The starting design was an 85-residue helical minibinder that laid its first helix across the strands and loops of a bacterial target, the molybdopterin synthase sulfur carrier subunit. All structures and effects on binding described here were computed, not measured.

Target sequence: MTASRQVPVAAGTSITVRFRFFARYAELLGKNESSVTLKAPATVADAVRALRERVPGAQALPEHPLVALNREHVLYDRPVSDGDELALLPPLAGG

Starting design: QRISKRNRDRKLIELYYALHDDADIPELLRAMSRFKDAVRALVEADDGSYSEAAFERFIKRTFSRMIEGSPLSRSKKRRLRAVLR

The two are predicted to dock like this:
């Protein structure tokens, strides 16, 4: 694994991830945005887990919604940094 | 196709951001068209009984729902819905 030193964030440092919700996810949560605070180091998976644990109604979201980190399609193992934007987008296909 | 699903997801992300960022009508229509093409490519590859009419109905309903759930102004939603008719 490449443990990249992309951001000088010490372990245990608080980082804030800003969520954006679209379409039925925004309707479900009654808001277009929310934030969670995490301890570094953290991944997209950690941020989504924190959202589901802390934001009322977020348990109704799928476990692994489609995500965009700063408008880029990413996988759940991608590291997140303080101030990152993480959008959750409903899937198109029912299934 | 894994590649086709990634392309569809990328176009979906672009469309949702265009809707959320209140893009102008030409940009919204372009993002919609690109997403429609990406979905068509998946349906044609995956379904041996592809029907153009069924696809068009599905995509129109999908766009209507996406527009309805977006933060676009009422005027812009009305204009986009008119185009979809």
């Amino acid at each position: 694994m490449t443990a990249s030193r992309q951001v000088p964030v010490a372990a245990g440092t608080s980082i804030t991830v800003r969520f954006r919700f679209f379409a039925r996810y925004a309707e479900l949560l009654g808001k277009n945005e929310s934030s969670v605070t995490l301890k570094a180091p953290a991944t997209v998976a950690d941020a989504v887990r924190a959202l589901r644990e802390r934001v009322p109604g977020a348990q109704a979201l799928p476990e692994h919604p489609l995500v965009a980190l700063n408008r880029e399609h990413v996988l759940y193992d991608r590291p997140v940094s303080d101030g990152d934007e993480l959008a959750l987008l409903p899937p198109l296909a029912g299934g | 196709q894994r590649i086709s699903k990634r392309n569809r997801d990328r176009k979906l992300i672009e469309l949702y951001y265009a809707l959320h960022d209140d893009a102008d009508i030409p940009e919204l229509l372009r993002a919609m068209s690109r997403f429609k093409d990406a979905v068509r490519a998946l349906v044609e590859a995956d379904d041996g009984s592809y029907s153009e009419a069924a696809f068009e109905r599905f995509i129109k309903r999908t766009f209507s729902r996406m527009i309805e759930g977006s933060p676009l102004s009422r005027s812009k939603k009305r204009r986009l819905r008119a185009v979809l008719r």

Along the binder's first helix, Asp9 and Leu12 rested on target Leu66, and Ile13 sat among target Ala68, His73 and Leu89. Binder Tyr16, Tyr17 and His20 gathered around target Phe22, while binder Asp21 formed salt bridges with target Arg20 and Arg71. From the binder's second and third helices, Phe35, Val39, Phe58 and Thr62 met Leu92, in the target's tail.

## Round 1: Asp21Trp

The Asp21Trp variant ranked lower than the starting design. Aspartate had offered a negative charge to target Arg20 and Arg71, which a bulky, neutral indole cannot do. Losing the salt bridges probably mattered, although the variant could not be placed reliably on the target.

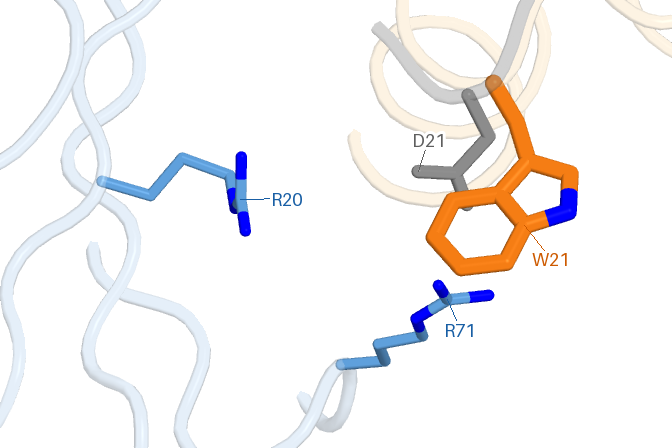
Asp21Trp beside target Arg20 and Arg71, with the old side chain in gray, the new one in orange and target residues in blue. In every panel, a dashed line is a polar contact in that particular model; some don't hold up in repeat predictions, and the text doesn't count them.

## Round 2: Arg6Leu/Glu14Arg

Arg6Leu/Glu14Arg, both in the first helix, was predicted to bind better and became the best design so far. Binder Arg6 had only grazed target His73, whereas leucine settled against it. Binder position 14 made no lasting contact before or after. The new nonpolar packing is a plausible explanation, but neither substitution was tried alone.

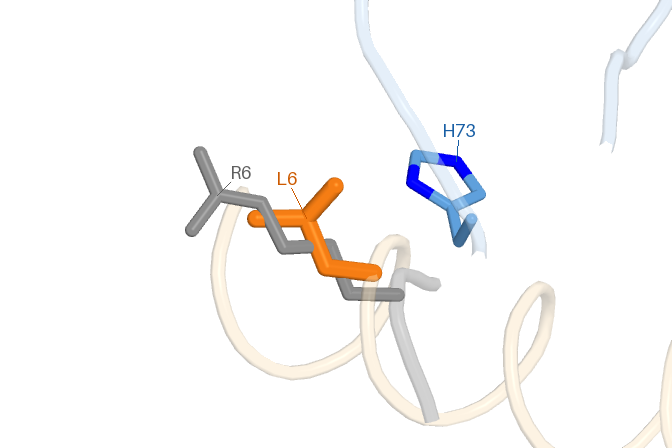
Arg6Leu beside target His73.

## Round 3: Tyr17Arg/Arg61Tyr

With Tyr17Arg/Arg61Tyr, the design ranked far below the best design so far. Binder Tyr17 had lain against target Phe22, Arg71 and Ala87 and hydrogen-bonded to target Glu85, while Arg61, in the binder's third helix, merely brushed target Gly95. The variant's placement was uncertain. Arginine at position 17 may have sacrificed aromatic packing and repelled target Arg71, though the effects of the two substitutions cannot be separated.

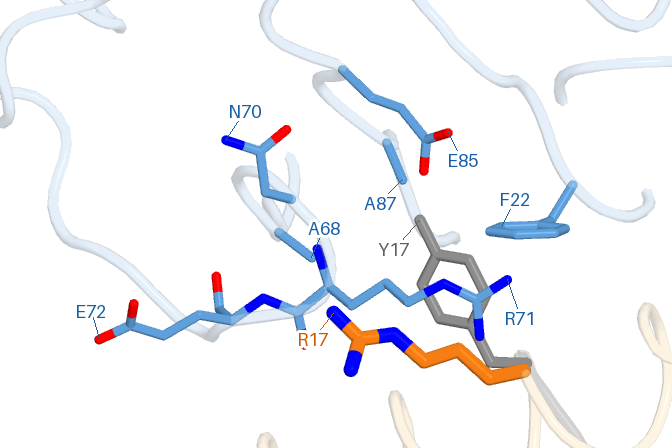
Tyr17Arg laid onto the earlier design's pose, near target Phe22, Arg71, Glu85 and Ala87.

## Round 4: Tyr16Met/Asp21Tyr

Predicted binding was far worse for Tyr16Met/Asp21Tyr. Methionine kept binder Tyr16's contacts with target Phe22 and Leu89 but missed target Pro90. The new tyrosine leaned on target Arg71 in place of a salt bridge, and binder Ile13 lost touch with target Leu66. Both thinner packing and the missing charge could have contributed.

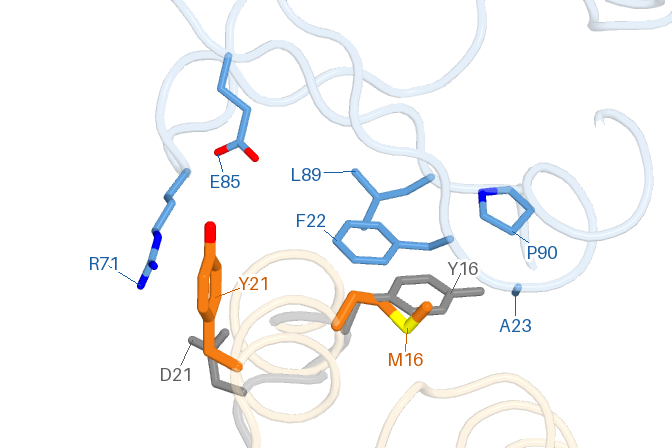
Tyr16Met/Asp21Tyr with target Phe22, Arg71, Leu89 and Pro90.

## Round 5: Asp21Glu

Asp21Glu ranked far lower. Aspartate had paired with target Arg71, and no dependable arrangement emerged for the glutamate variant. Since glutamate keeps the charge and adds only a methylene group, this site seems to depend on exactly where the carboxylate sits.

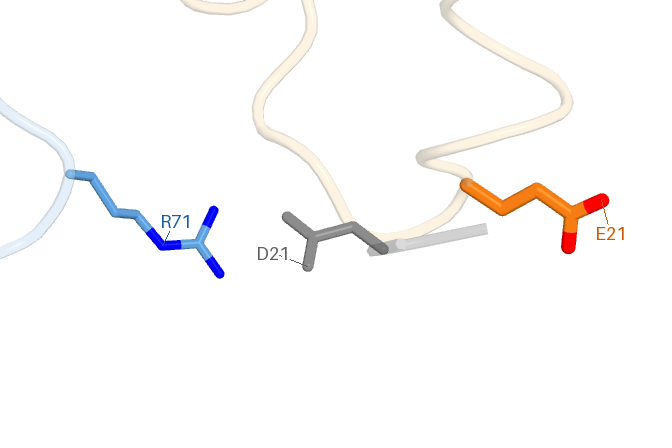
Asp21Glu laid onto the earlier design's pose, beside target Arg71.

## Round 6: Tyr17Trp/His20Trp

The pair Tyr17Trp/His20Trp was predicted to bind much worse. Both original binder residues had touched target Phe22, and the variant's contacts could not be assigned with confidence. Two indoles may have crowded this patch, and tryptophan lacks the hydroxyl that tyrosine offered to target Glu85.

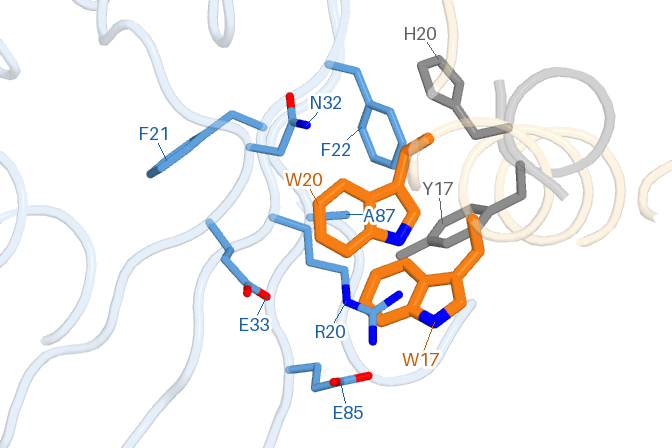
Tyr17Trp/His20Trp with target Arg20, Phe22, Glu85 and Ala87.

## Round 7: Ile13Lys

Ile13Lys sent the design far down the ranking. Isoleucine had nestled among target Leu66, Ala68, His73 and Leu89, a largely nonpolar patch. The modelled complex was unreliable, but the cost of burying a charged amine there is a likely cause.

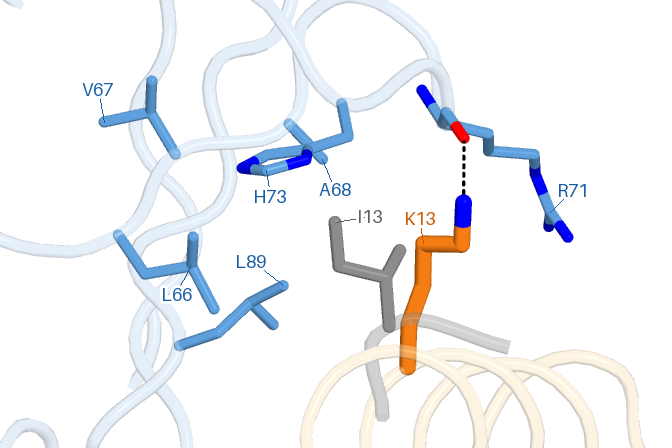
Ile13Lys among target Leu66, Ala68, His73 and Leu89.

## Round 8: Ile13Val

Ile13Val ranked higher and was carried forward. Valine, one carbon smaller, kept the contact with target Ala68 and reached target Arg71, giving up target Leu66, His73 and Leu89. Meanwhile, binder Tyr16 gained a hydrogen bond to the backbone of target Pro90. A smaller side chain that remained nonpolar may have let the helix seat more favorably.

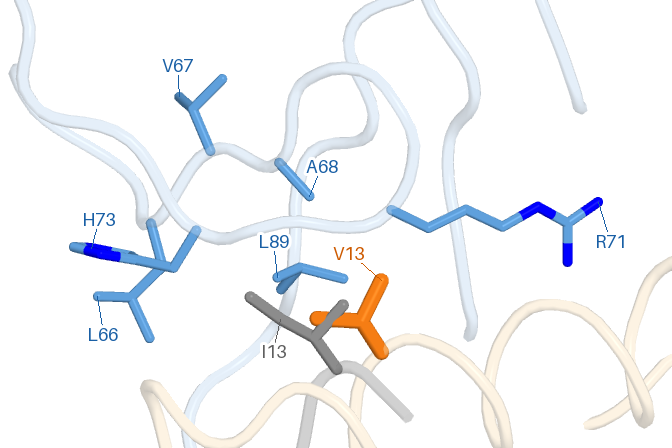
Ile13Val among target Leu66, Ala68, Arg71, His73 and Leu89.

## Round 9: Asp9Asn

Asp9Asn left the ranking about the same and was not kept. In the best design so far, binder Asp9 had no persistent contact with the target, and asparagine made none either. With no partner in this arrangement, the charge apparently mattered little.

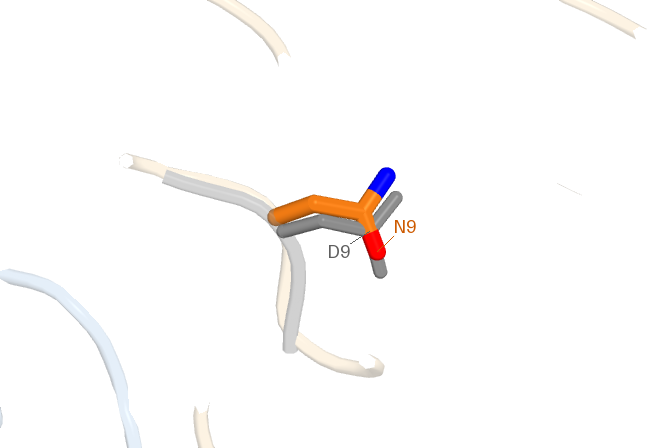
Asp9Asn, with no target residue near enough to be drawn.

## Round 10: His20Phe/Arg81Leu

His20Phe/Arg81Leu was predicted to bind far worse. Binder His20 had touched target Phe22 and hydrogen-bonded to the backbone of target Ala23. In the variant the binder shifted, leaving phenylalanine without a steady partner. Position 81, in the binder's fourth helix, had no regular target contact in either form, so the contacts do not reveal which substitution caused the shift.

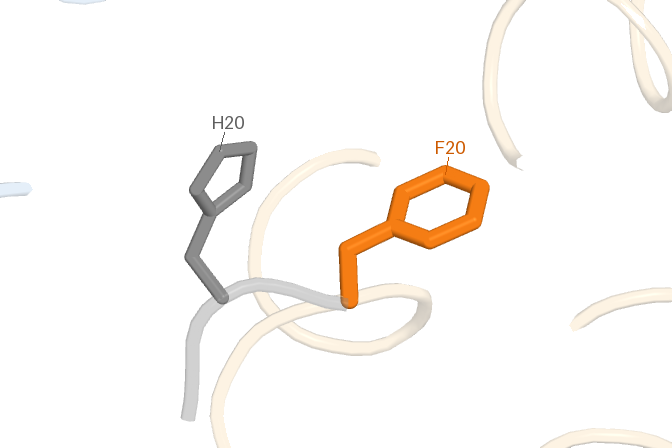
His20Phe with the old binder laid onto the new pose and no target residue near enough to be drawn.

## Round 11: Ile3Val/Arg8Glu

A lower ranking followed Ile3Val/Arg8Glu, near the start of the first helix. Valine lost isoleucine's faint contact with target Leu92. Binder Arg8 had rested against target His73, whereas glutamate only skimmed target Leu92. These losses may have outweighed the contacts gained between binder Val13 and target Leu66 and between binder Thr62 and target Leu92.

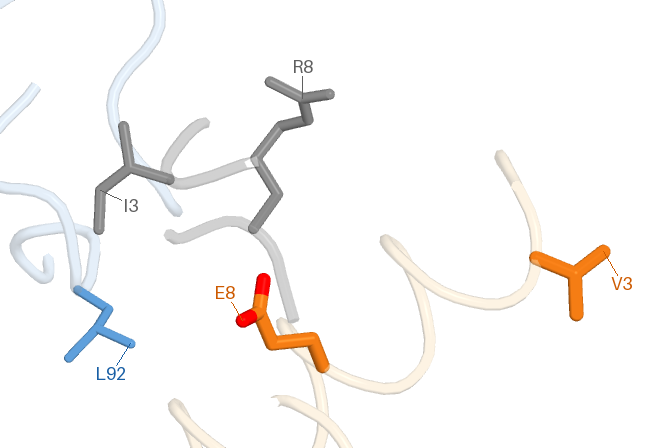
Ile3Val/Arg8Glu near target Leu92, with the old binder laid onto the new pose.

## Round 12: His20Phe/Leu28Ile

His20Phe/Leu28Ile improved predicted binding and became the best design so far. Phenylalanine gave up histidine's hydrogen bond but lay against both Phe22 and Ala23 of the target, nonpolar neighbors suited to its ring. Binder Val13 also gained contact with target Leu66, as did binder Thr62 with target Leu92. Position 28, in the binder's second helix, made no sustained target contact before or after. His20Phe had fared very differently in round 10, so the accompanying substitutions evidently mattered, and phenylalanine cannot take sole credit.

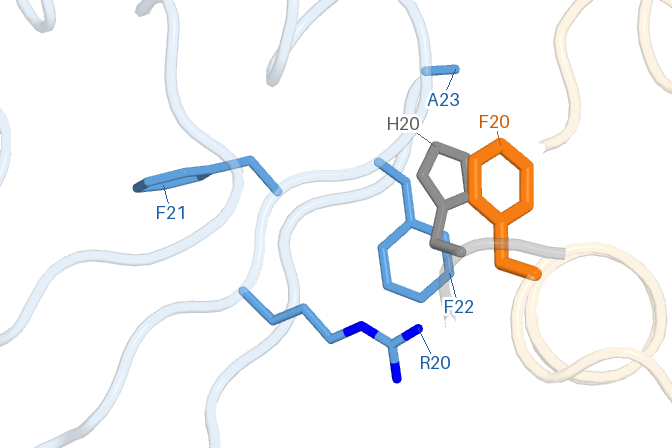
His20Phe beside target Arg20, Phe21, Phe22 and Ala23.

## Round 13: Asp9Asn/Thr62Lys

Asp9Asn/Thr62Lys ranked far below the best design so far. By now binder Asp9 lay against target Leu66 and His73, and binder Thr62 against target Leu92. The variant altered the charge at both sites, but its position on the target was too uncertain to show what had been disturbed.

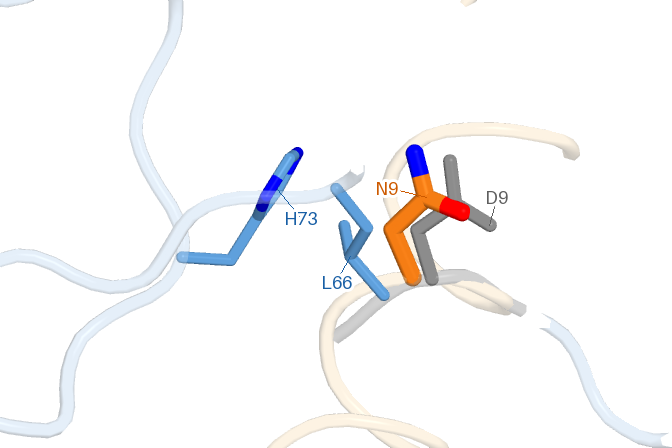
Asp9Asn beside target Leu66 and His73.

## Round 14: Asp9Asn/Ala31Leu

Much worse binding was predicted for Asp9Asn/Ala31Leu. Asparagine kept aspartate's contacts and added a hydrogen bond to target His73, while position 31, in the binder's second helix, remained without a steady target partner. Binder Tyr16 and Met32 reached target Leu92, and binder Phe20 gained a backbone hydrogen bond to target Arg20. However, binder Leu12 lost target Pro91, binder Phe20 lost target Ala23, and the salt bridge from binder Asp21 to target Arg20 disappeared. The rearrangement seems to have cost more than the new contacts returned.

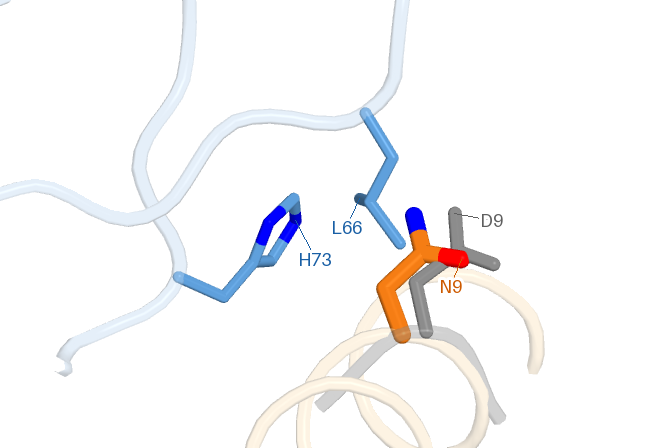
Asp9Asn with target Leu66 and His73.

## Round 15: Arg10Leu/Leu12Tyr

The Arg10Leu/Leu12Tyr variant ranked much lower. Binder Arg10 had made only glancing contact with target His73, but binder Leu12 had fitted among target Leu66, Pro91 and Leu92. A larger, hydroxyl-tipped ring may not suit that nonpolar space, although the paired change and an unreliable model leave this unproven.

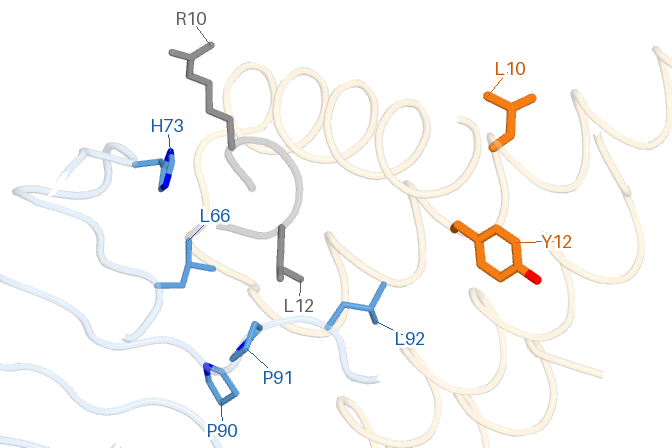
Arg10Leu/Leu12Tyr laid onto the earlier design's pose, near target Leu66, His73, Pro91 and Leu92.

## Round 16: Thr62Lys

Thr62Lys made little difference to predicted binding, and threonine was retained. Lysine met target Leu92 as threonine had, presumably through its hydrocarbon stem. This turns suspicion for rounds 13 and 14 toward their shared Asp9Asn, which had been neutral when that position lacked a target contact. It was never tried alone in the later design, however.

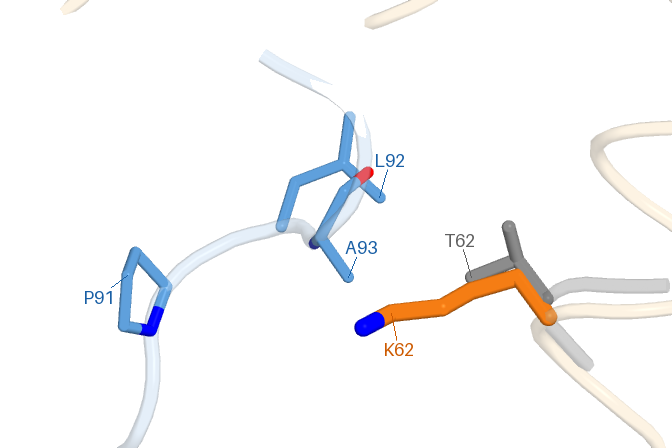
Thr62Lys beside target Pro91, Leu92 and Ala93.

## The final design and what the target favors

The best design overall came from round 12 and carried Arg6Leu/Ile13Val/Glu14Arg/His20Phe/Leu28Ile. It ranked far higher than the starting design, and its interface was predicted with confidence.

Final design: QRISKLNRDRKLVRLYYALFDDADIPEILRAMSRFKDAVRALVEADDGSYSEAAFERFIKRTFSRMIEGSPLSRSKKRRLRAVLR

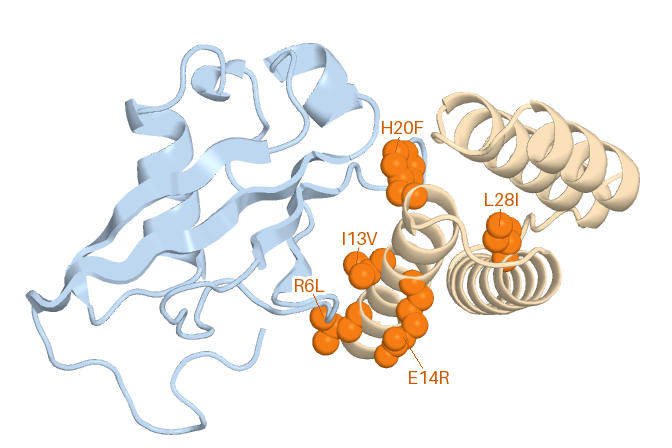
The whole final complex, with the target in pale blue, the binder in pale orange and side chains that differ from the start as orange spheres.

The predictions favor a binder whose first helix carries most of the interface. Compact nonpolar side chains suit binder positions 12 and 13: leucine against target Leu66, Pro91 and Leu92, and valine, in preference to isoleucine, against target Leu66, Ala68 and His73. Aromatic rings suit the area around target Phe22, where binder Tyr16 also hydrogen-bonds to the backbone of target Pro90, and binder Tyr17 to target Glu85. Binder position 21 favors the short acid aspartate, facing target Arg20 and Arg71. Binder Phe35, Phe58 and Thr62 hold target Leu92, with lysine tolerated in place of the threonine. Binder Leu6 and Phe20 are supported only together with their companion substitutions.

The predictions argue against lysine at binder position 13 and against a longer acid or a bulky ring at 21. Less certainly, because the evidence comes from paired substitutions, they also discourage replacing either interface tyrosine, placing tyrosine at 12 or tryptophan at 20, and exchanging binder Asp9 for asparagine when it touches the target.